Nanobody swaps against a helix-turn-helix protein

A phenylalanine on a target helix sits amid the modelled binding site, with a short loop just before it and a glutamate and a leucine one turn further on. The target is an HTH cro/C1-type domain-containing protein from Actinomycetota, possibly just one domain of it. Every structure and binding outcome here comes from computation, with nothing measured.

Target: MPKAIIRKPSESTMKRDVKNMRAVLAERLYDLRSANEFSQAFLAELAGVDRKTINRIENGHFSPALDTIVRLSVALGIAPSDLLKK

Starting nanobody: QVQLQESGGGLVQAGGSLRLSCAGSGRYVLSLAVAWFRQAPGKEREFVSSIKKSGSKPVYRDSVKGRFTIARDNAANAVYLQMNSLKPEDTAVYYCAANDFKYNSIYWGQGTQVTVSS

Folding the sequences together gives this model.
């Protein structure tokens, strides 16, 4: 018996939740960029990030740093939370 | 082929005003998002302001809000940056850039010098 019962989420549950959040971010970024008719290259320049970073986010397989999320939100003229929710 | 040309730079005293323009061939500027960037000697290029294709909700770097205004002029096929209350720290070469959505690339102008003396 362990000294204390510690409840933690399974590794598979954590991986699924991360994957789902990456998908939300990917869809939101694509929709907001497309609504402004910004190319990935142009948004990258506005936000001061590498164009490959925009592409990786939109492909849904990348977790950007918080600073990147803030930079993108400023460039798009939105709150950072708008990138993380539908 | 699309060419961008900035104009309106010059020497001005602190507190003065300048209006920069970004013009392109055909109807290019009217159909694309445009941004202004600037680069002081020995510093990295930095974002100043942008305007969407629609013209709605321009974006400004914090240090220029309330002093600079970006606008489109469809009749002149140009985008302007009105710069008021200029400060010595606004001294830089100013570049316009236009969004090439179709080719996922950016067109850059040659730059125009703005010098603000104290």
């Amino acid at each position: 018996m362990p000294k204390a019962i510690i409840r933690k989420p399974s590794e598979s549950t954590m991986k699924r939740d991360v994957k789902n959040m990456r998908a939300v971010l990917a869809e939101r970024l694509y929709d907001l960029r497309s609504a402004n008719e910004f190319s990935q290259a142009f948004l990258a320049e506005l936000a001061g990030v590498d164009r490959k970073t925009i592409n990786r986010i939109e492909n849904g397989h990348f977790s950007p740093a918080l600073d990147t999320i803030v930079r993108l939100s400023v460039a798009l003229g939105i709150a950072p939370s708008d990138l993380l929710k539908k | 082929q699309v060419q961008l040309q900035e104009s309106g730079g010059g020497l001005v005293q602190a507190g003065g005003s300048l209006r920069l323009s970004c013009a392109g061939s055909g109807r290019y500027v009217l159909s694309l998002a445009v941004a202004w960037f600037r680069q002081a000697p020995g510093k990295e290029r930095e974002f100043v302001s942008s305007i969407k294709k629609s013209g709605s909700k321009p974006v400004y770097r914090d240090s220029v809000k309330g002093r600079f205004t970006i606008a489109r002029d469809n009749a002149a096929n140009a985008v302007y940056l009105q710069m008021n209350s200029l400060k010595p720290e606004d001294t830089a070469v100013y570049y316009c850039a236009a969004n090439d959505f179709k080719y996922n690339s950016i067109y850059w102008g040659q730059g125009t010098q703005v010098t603000v003396s104290s």

Numbering runs sequentially along each chain, without an antibody scheme. The phenylalanine is the target's Phe42, and the loop is its Glu37, Phe38 and Ser39. The binder's CDRs meet both, while its framework covers the target's Glu45 and Leu46. All swaps are in the binder, and each mutant is made from the running best, initially the starting nanobody.

The first mutant pairs N99P and I106W in CDR3. Asn99 hydrogen-bonds to the target's Glu37 backbone and Ser39, and Ile106 lies against its Ala41, Phe42 and Glu45. The pair presumably makes the binder far inferior to the running best. No reliable pose emerges. Proline cannot reproduce those hydrogen bonds and tryptophan may crowd the helix, so either could be responsible.

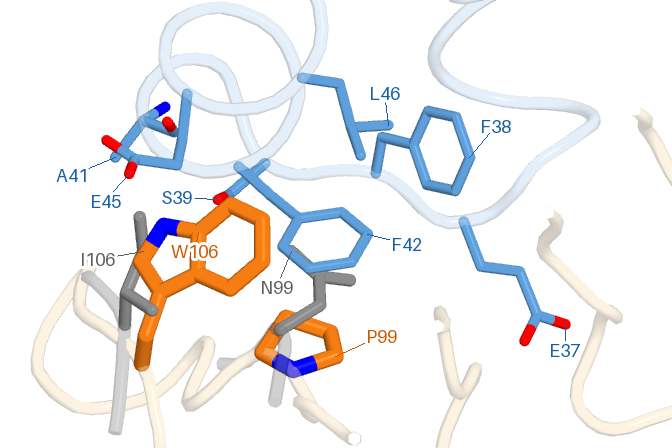
N99P and I106W near the target's Ser39, Phe42 and Glu45, with old side chains gray, new ones orange and target residues blue. Here and below, any dashes link polar atoms that lie close in one sampled model; a bond that most other predictions lack is treated as absent in the text.

Next come V34I, A35E and N104G. In CDR1, Val34 grazes the target's Phe42 and Ala35 rests on it, while Asn104 in CDR3 hydrogen-bonds to the target's Gln40, Ala41 and Arg51. The predicted consequence is much worse binding. The complex is too uncertain to read, though a charge buried against Phe42 is a plausible cost.

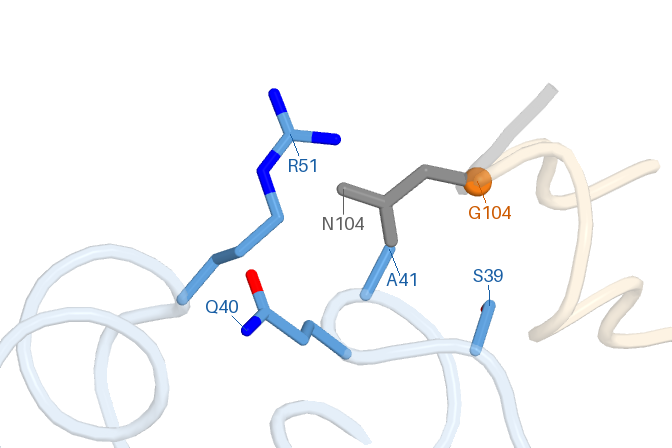
N104G beside the target's Gln40, Ala41 and Arg51.

V34L and A97T alter residues that only brush the target's Phe42. Modelled binding afterwards is sharply reduced, with no dependable placement. Such faint contacts do not explain the loss, which may arise in the nanobody's own packing.

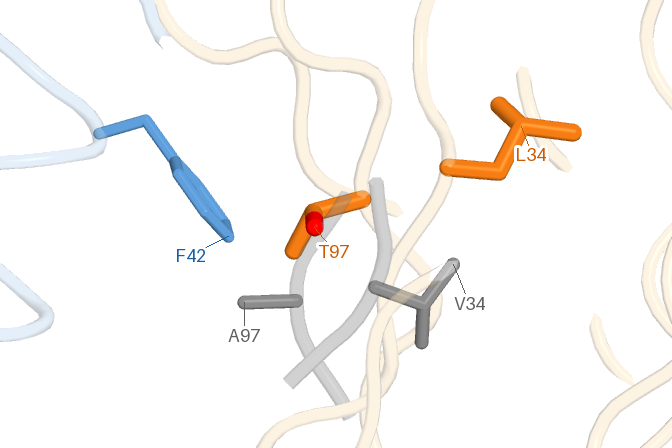
V34L and A97T near the target's Phe42.

A35W alone replaces the methyl group resting on the target's Phe42. With it introduced, predicted affinity falls steeply. The binder finds no convincing pose, suggesting too little room for an indole here.

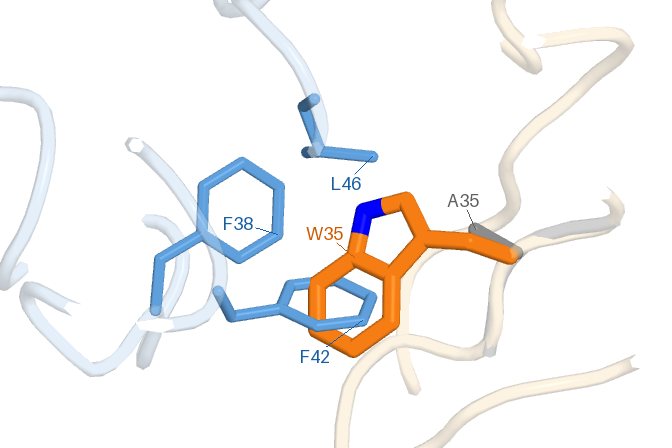
A35W near the target's Phe38, Phe42 and Leu46.

Another mutant combines K52S, A97T and N104W. Lys52 in CDR2 hydrogen-bonds to the target's Asn36 and leans on its Phe38, Ala97 skims its Phe42, and Asn104 bonds to its backbone. All told, this variant is expected to bind more weakly. Its pose is uncertain. Serine's short reach and tryptophan's bulk could each disrupt polar contacts.

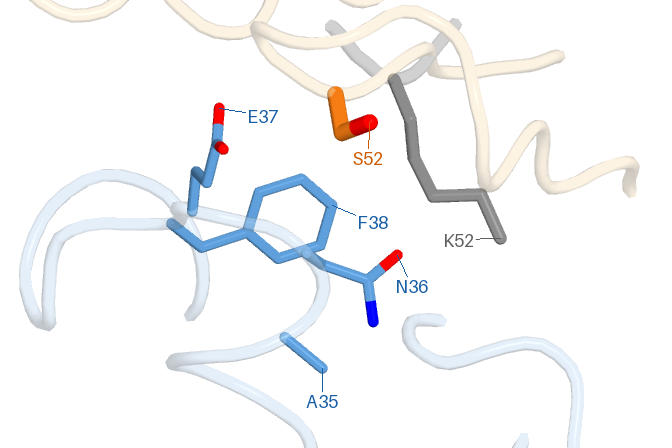
K52S near the target's Asn36, Glu37 and Phe38.

V34T and I106K make two greasy residues polar, one at the edge of the target's Phe42 and one across its Ala41, Phe42 and Glu45. They presumably leave the binder far behind the running best. No trustworthy complex forms. Lysine might pair with Glu45 but probably covers the nonpolar patch poorly, though its effect is not separated from threonine's.

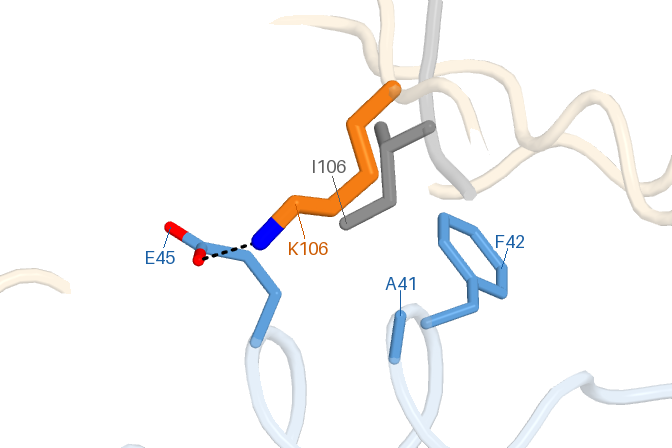
I106K near the target's Ala41, Phe42 and Glu45.

F101A removes a CDR3 ring that lies along the target's Glu37, Phe38 and Ser39. Here predicted binding improves, and the mutant becomes the running best. Alanine only grazes Glu37 and Ser39, so added contact is not the explanation. The ring may have hindered the two loops from settling together.

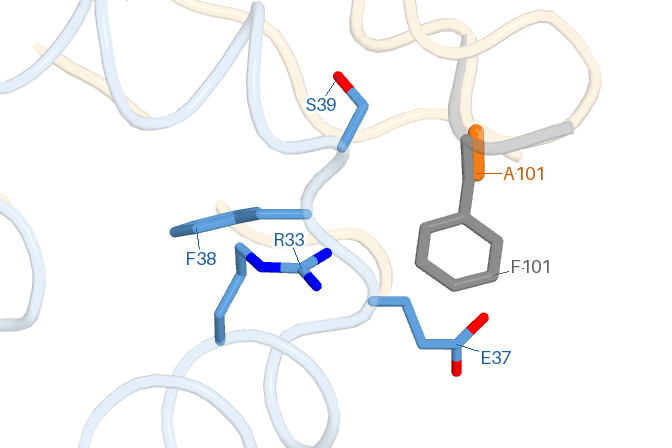
F101A beside the target's Glu37, Phe38 and Ser39.

D100Y and S105Y enlarge CDR3 residues that lightly touch the target's Ser39 and, for Ser105, its Ala41. Computed binding is greatly reduced, and the pose becomes unreliable. The old contacts offer little explanation, but the added rings might reshape CDR3.

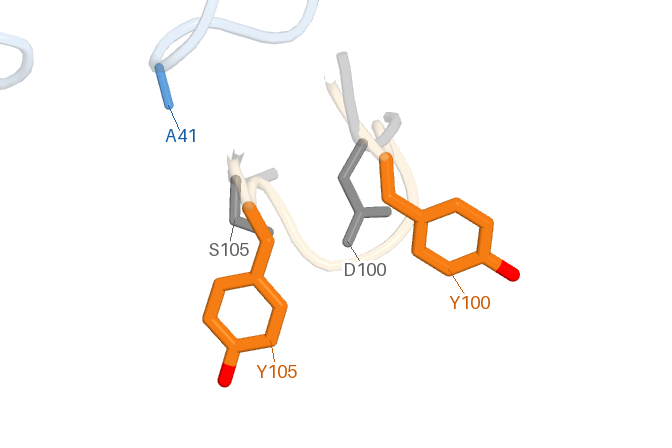
D100Y and S105Y near the target's Ala41.

A33S and I106T add hydroxyls where Ala33 in CDR1 meets the target's Phe38 and Phe42 and Ile106 meets its helix. Predicted affinity drops heavily, leaving no credible placement. Either hydroxyl could be costly to bury on this nonpolar surface.

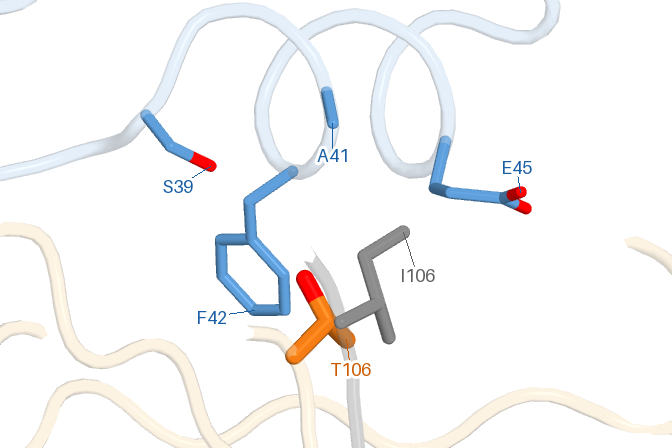
I106T near the target's Ala41, Phe42 and Glu45.

S105P replaces the serine brushing the target's Ser39 and Ala41. This variant is modelled to bind more weakly. Proline keeps no lasting target contact, and the binder's neighbouring Asn104 loses its hydrogen bond to the target's Gln40 backbone. The constrained proline backbone probably shifts that neighbour.

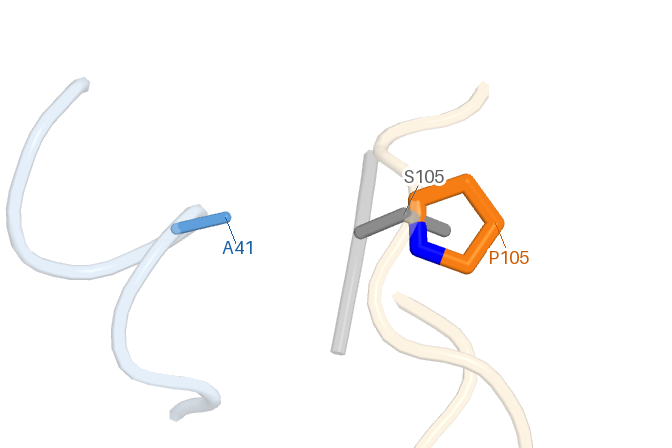
S105P near the target's Ala41.

A35F and N104G change the alanine on the target's Phe42 and the asparagine bonded to its Gln40 and Ala41 backbone. The result is presumably a much poorer binder than the running best. Its position cannot be established. Crowding at binder position 35 would fit the glutamate and tryptophan mutants too, although glycine may also loosen CDR3.

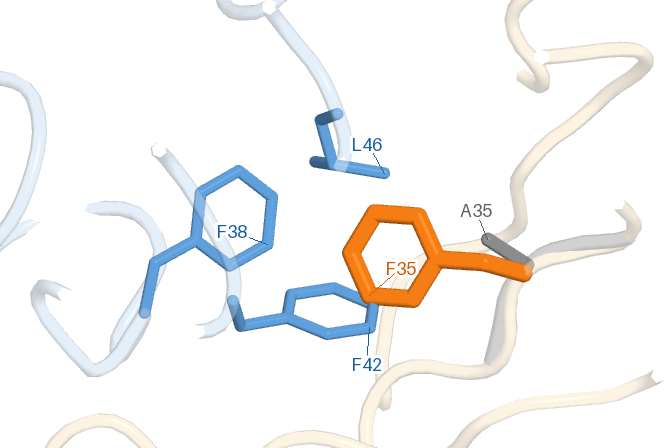
A35F near the target's Phe38, Phe42 and Leu46.

A33R, K57N and N99D arrive together. Ala33 touches both target phenylalanines, Lys57 in CDR2 has no regular contact, and Asn99 bonds to the target's Glu37 backbone and Ser39. Predicted binding improves, and all three swaps are carried forward. The binder's Arg33 keeps the ring contacts and adds a hydrogen bond to the target's Asn36 backbone. Asp99 bonds to the backbone and side chain of Ser39 and rests on Phe42, while Asn57 remains out of contact. The binder's Phe37 gains Phe42 and its Ala101 settles onto the target loop, but its Lys53 loses a salt bridge to Glu37 and its Ile106 leaves Glu45. Better anchoring of the loop may outweigh these losses, though no single swap can be credited.

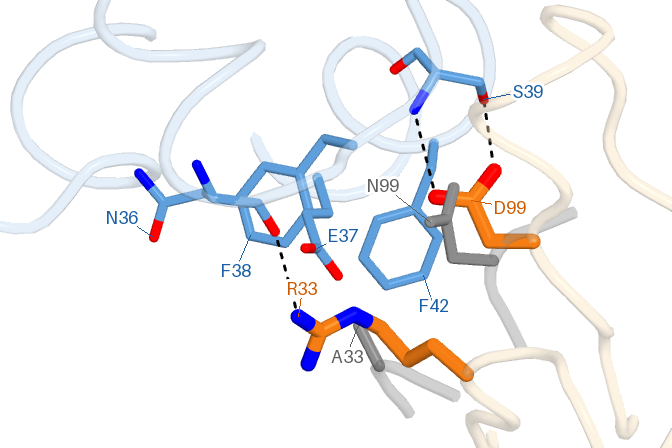
A33R and N99D near the target's Asn36, Phe38, Ser39 and Phe42.

S31T changes a CDR1 serine with no persistent target contact. Predicted binding is essentially unchanged, and the running best keeps serine. Threonine also stays clear of the target, which likely explains the indifference.

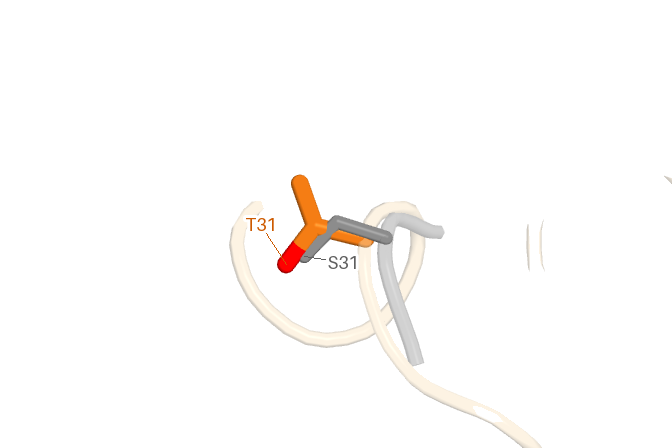
S31T, with no target residue close enough to draw.

R33K replaces the binder arginine that spans the target's Phe38 and Phe42 and bonds to its Asn36 backbone. Computed affinity falls sharply, and no secure pose remains. Positive charge alone is apparently insufficient. In this design, arginine's reach and flat hydrogen-bonding tip seem to matter.

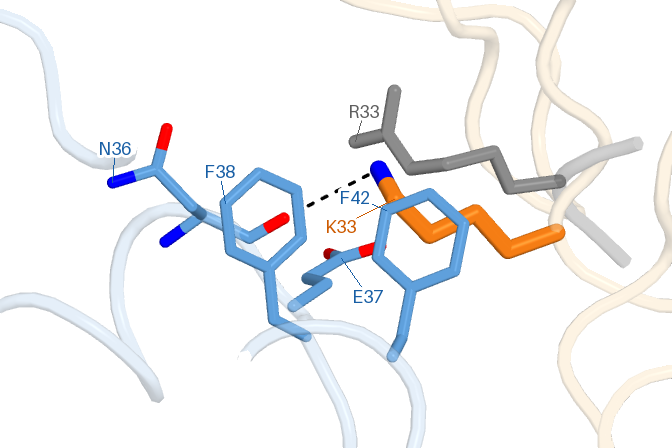
R33K near the target's Asn36, Phe38 and Phe42.

N57S and I106V change a residue away from the target and one lying on its Ala41 and Phe42. Overall, the variant is expected to bind more weakly. Ser57 stays out of contact and Val106 keeps the same partners. However, the binder's Ala101 loses its packing on the target loop, and its Asn104 trades a hydrogen bond to Gln40 for one to the Ala41 backbone. The smaller valine may let CDR3 slip.

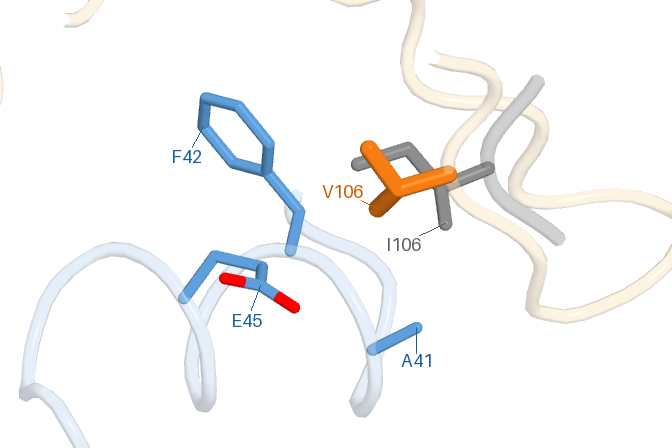
I106V near the target's Ala41, Phe42 and Glu45.

S105L and I106F enlarge the serine grazing the target's Ser39 and the isoleucine on its Ala41 and Phe42. The pair presumably makes the binder superior to the running best, and both are kept. Leu105 still only grazes Ser39, while Phe106 extends its packing to the target's Glu45. Broader coverage of the helix is a likely reason, but leucine may contribute. The earlier tryptophan here was larger still and came with Pro99.

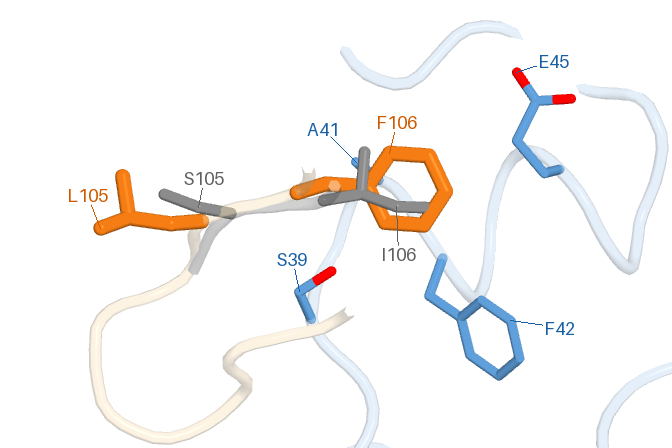
S105L and I106F near the target's Ser39, Ala41, Phe42 and Glu45.

R33H and D99L replace the binder residues that hydrogen-bond to the target's Asn36 and Ser39 and press on its Phe42. Predicted binding worsens greatly, with no well-defined pose. Histidine probably cannot reach as far as arginine, and leucine's side chain cannot accept hydrogen bonds.

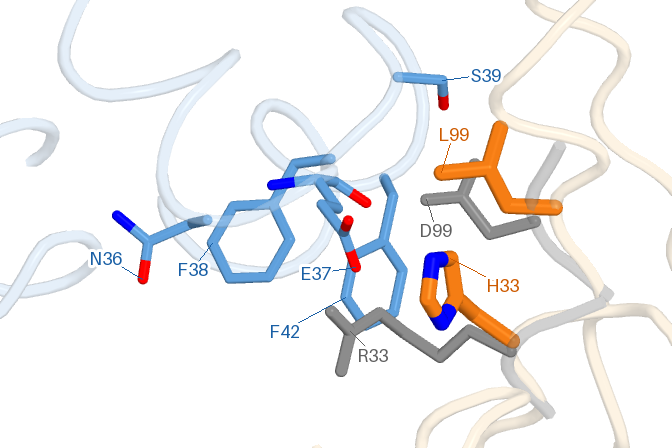
R33H and D99L near the target's Asn36, Ser39 and Phe42.

R33Y and S50R change that same arginine and a CDR2 serine that skims the target's Phe42. Modelled binding is strongly reduced. Tyr33 lies against the target's Glu37 and lacks the Asn36 bond, while Arg50 takes over contact with Phe38 and Phe42. Covering the rings from another position apparently does not compensate.

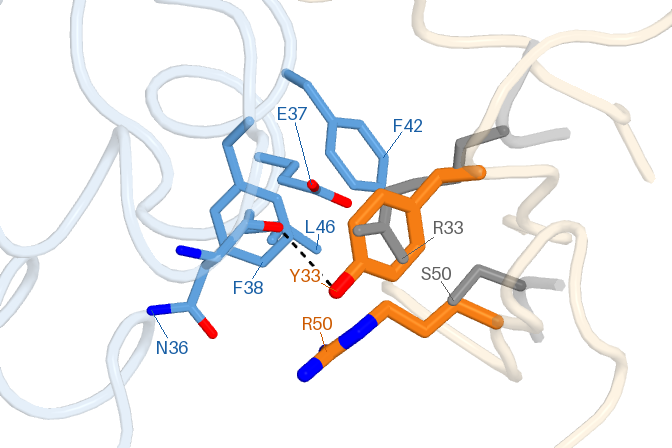
R33Y and S50R near the target's Asn36, Glu37, Phe38 and Phe42.

The overall best is the mutant that added S105L and I106F, which also carries A33R, K57N, N99D and F101A. It is predicted to bind far better than the start, with moderate confidence in its interface.

Final nanobody: QVQLQESGGGLVQAGGSLRLSCAGSGRYVLSLRVAWFRQAPGKEREFVSSIKKSGSNPVYRDSVKGRFTIARDNAANAVYLQMNSLKPEDTAVYYCAADDAKYNLFYWGQGTQVTVSS

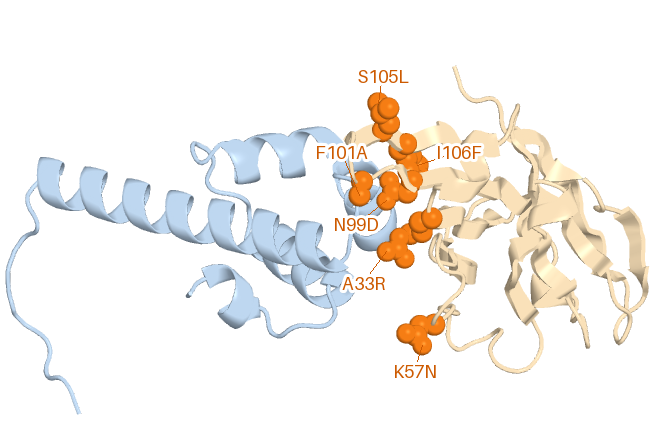
The final complex, with the target pale blue, the binder pale orange and side chains that differ from the start as orange spheres.

The predictions favor a binder that encloses the target's Phe42 and holds the loop before it. On the binder, that means arginine at 33 to cover both rings and reach the Asn36 backbone, and a small alanine at 35. In CDR3, it means a short hydrogen-bond acceptor such as aspartate at 99 for the target's Ser39, alanine at 101, and a sizeable hydrophobe such as phenylalanine at 106. The binder's Asn104 holds the target's Gln40 and Arg51, although it was never swapped alone. In the untouched framework, Phe37, Phe47 and Trp108 cover the target helix, and Arg45 forms a salt bridge with the target's Glu45. The predictions argue against bulk at binder positions 35 and 101, lysine in place of Arg33, and proline at 105. Less certainly, since these came in combinations, they discourage changes at 34 and 97, nonpolar residues at 99, and smaller or polar ones at 106.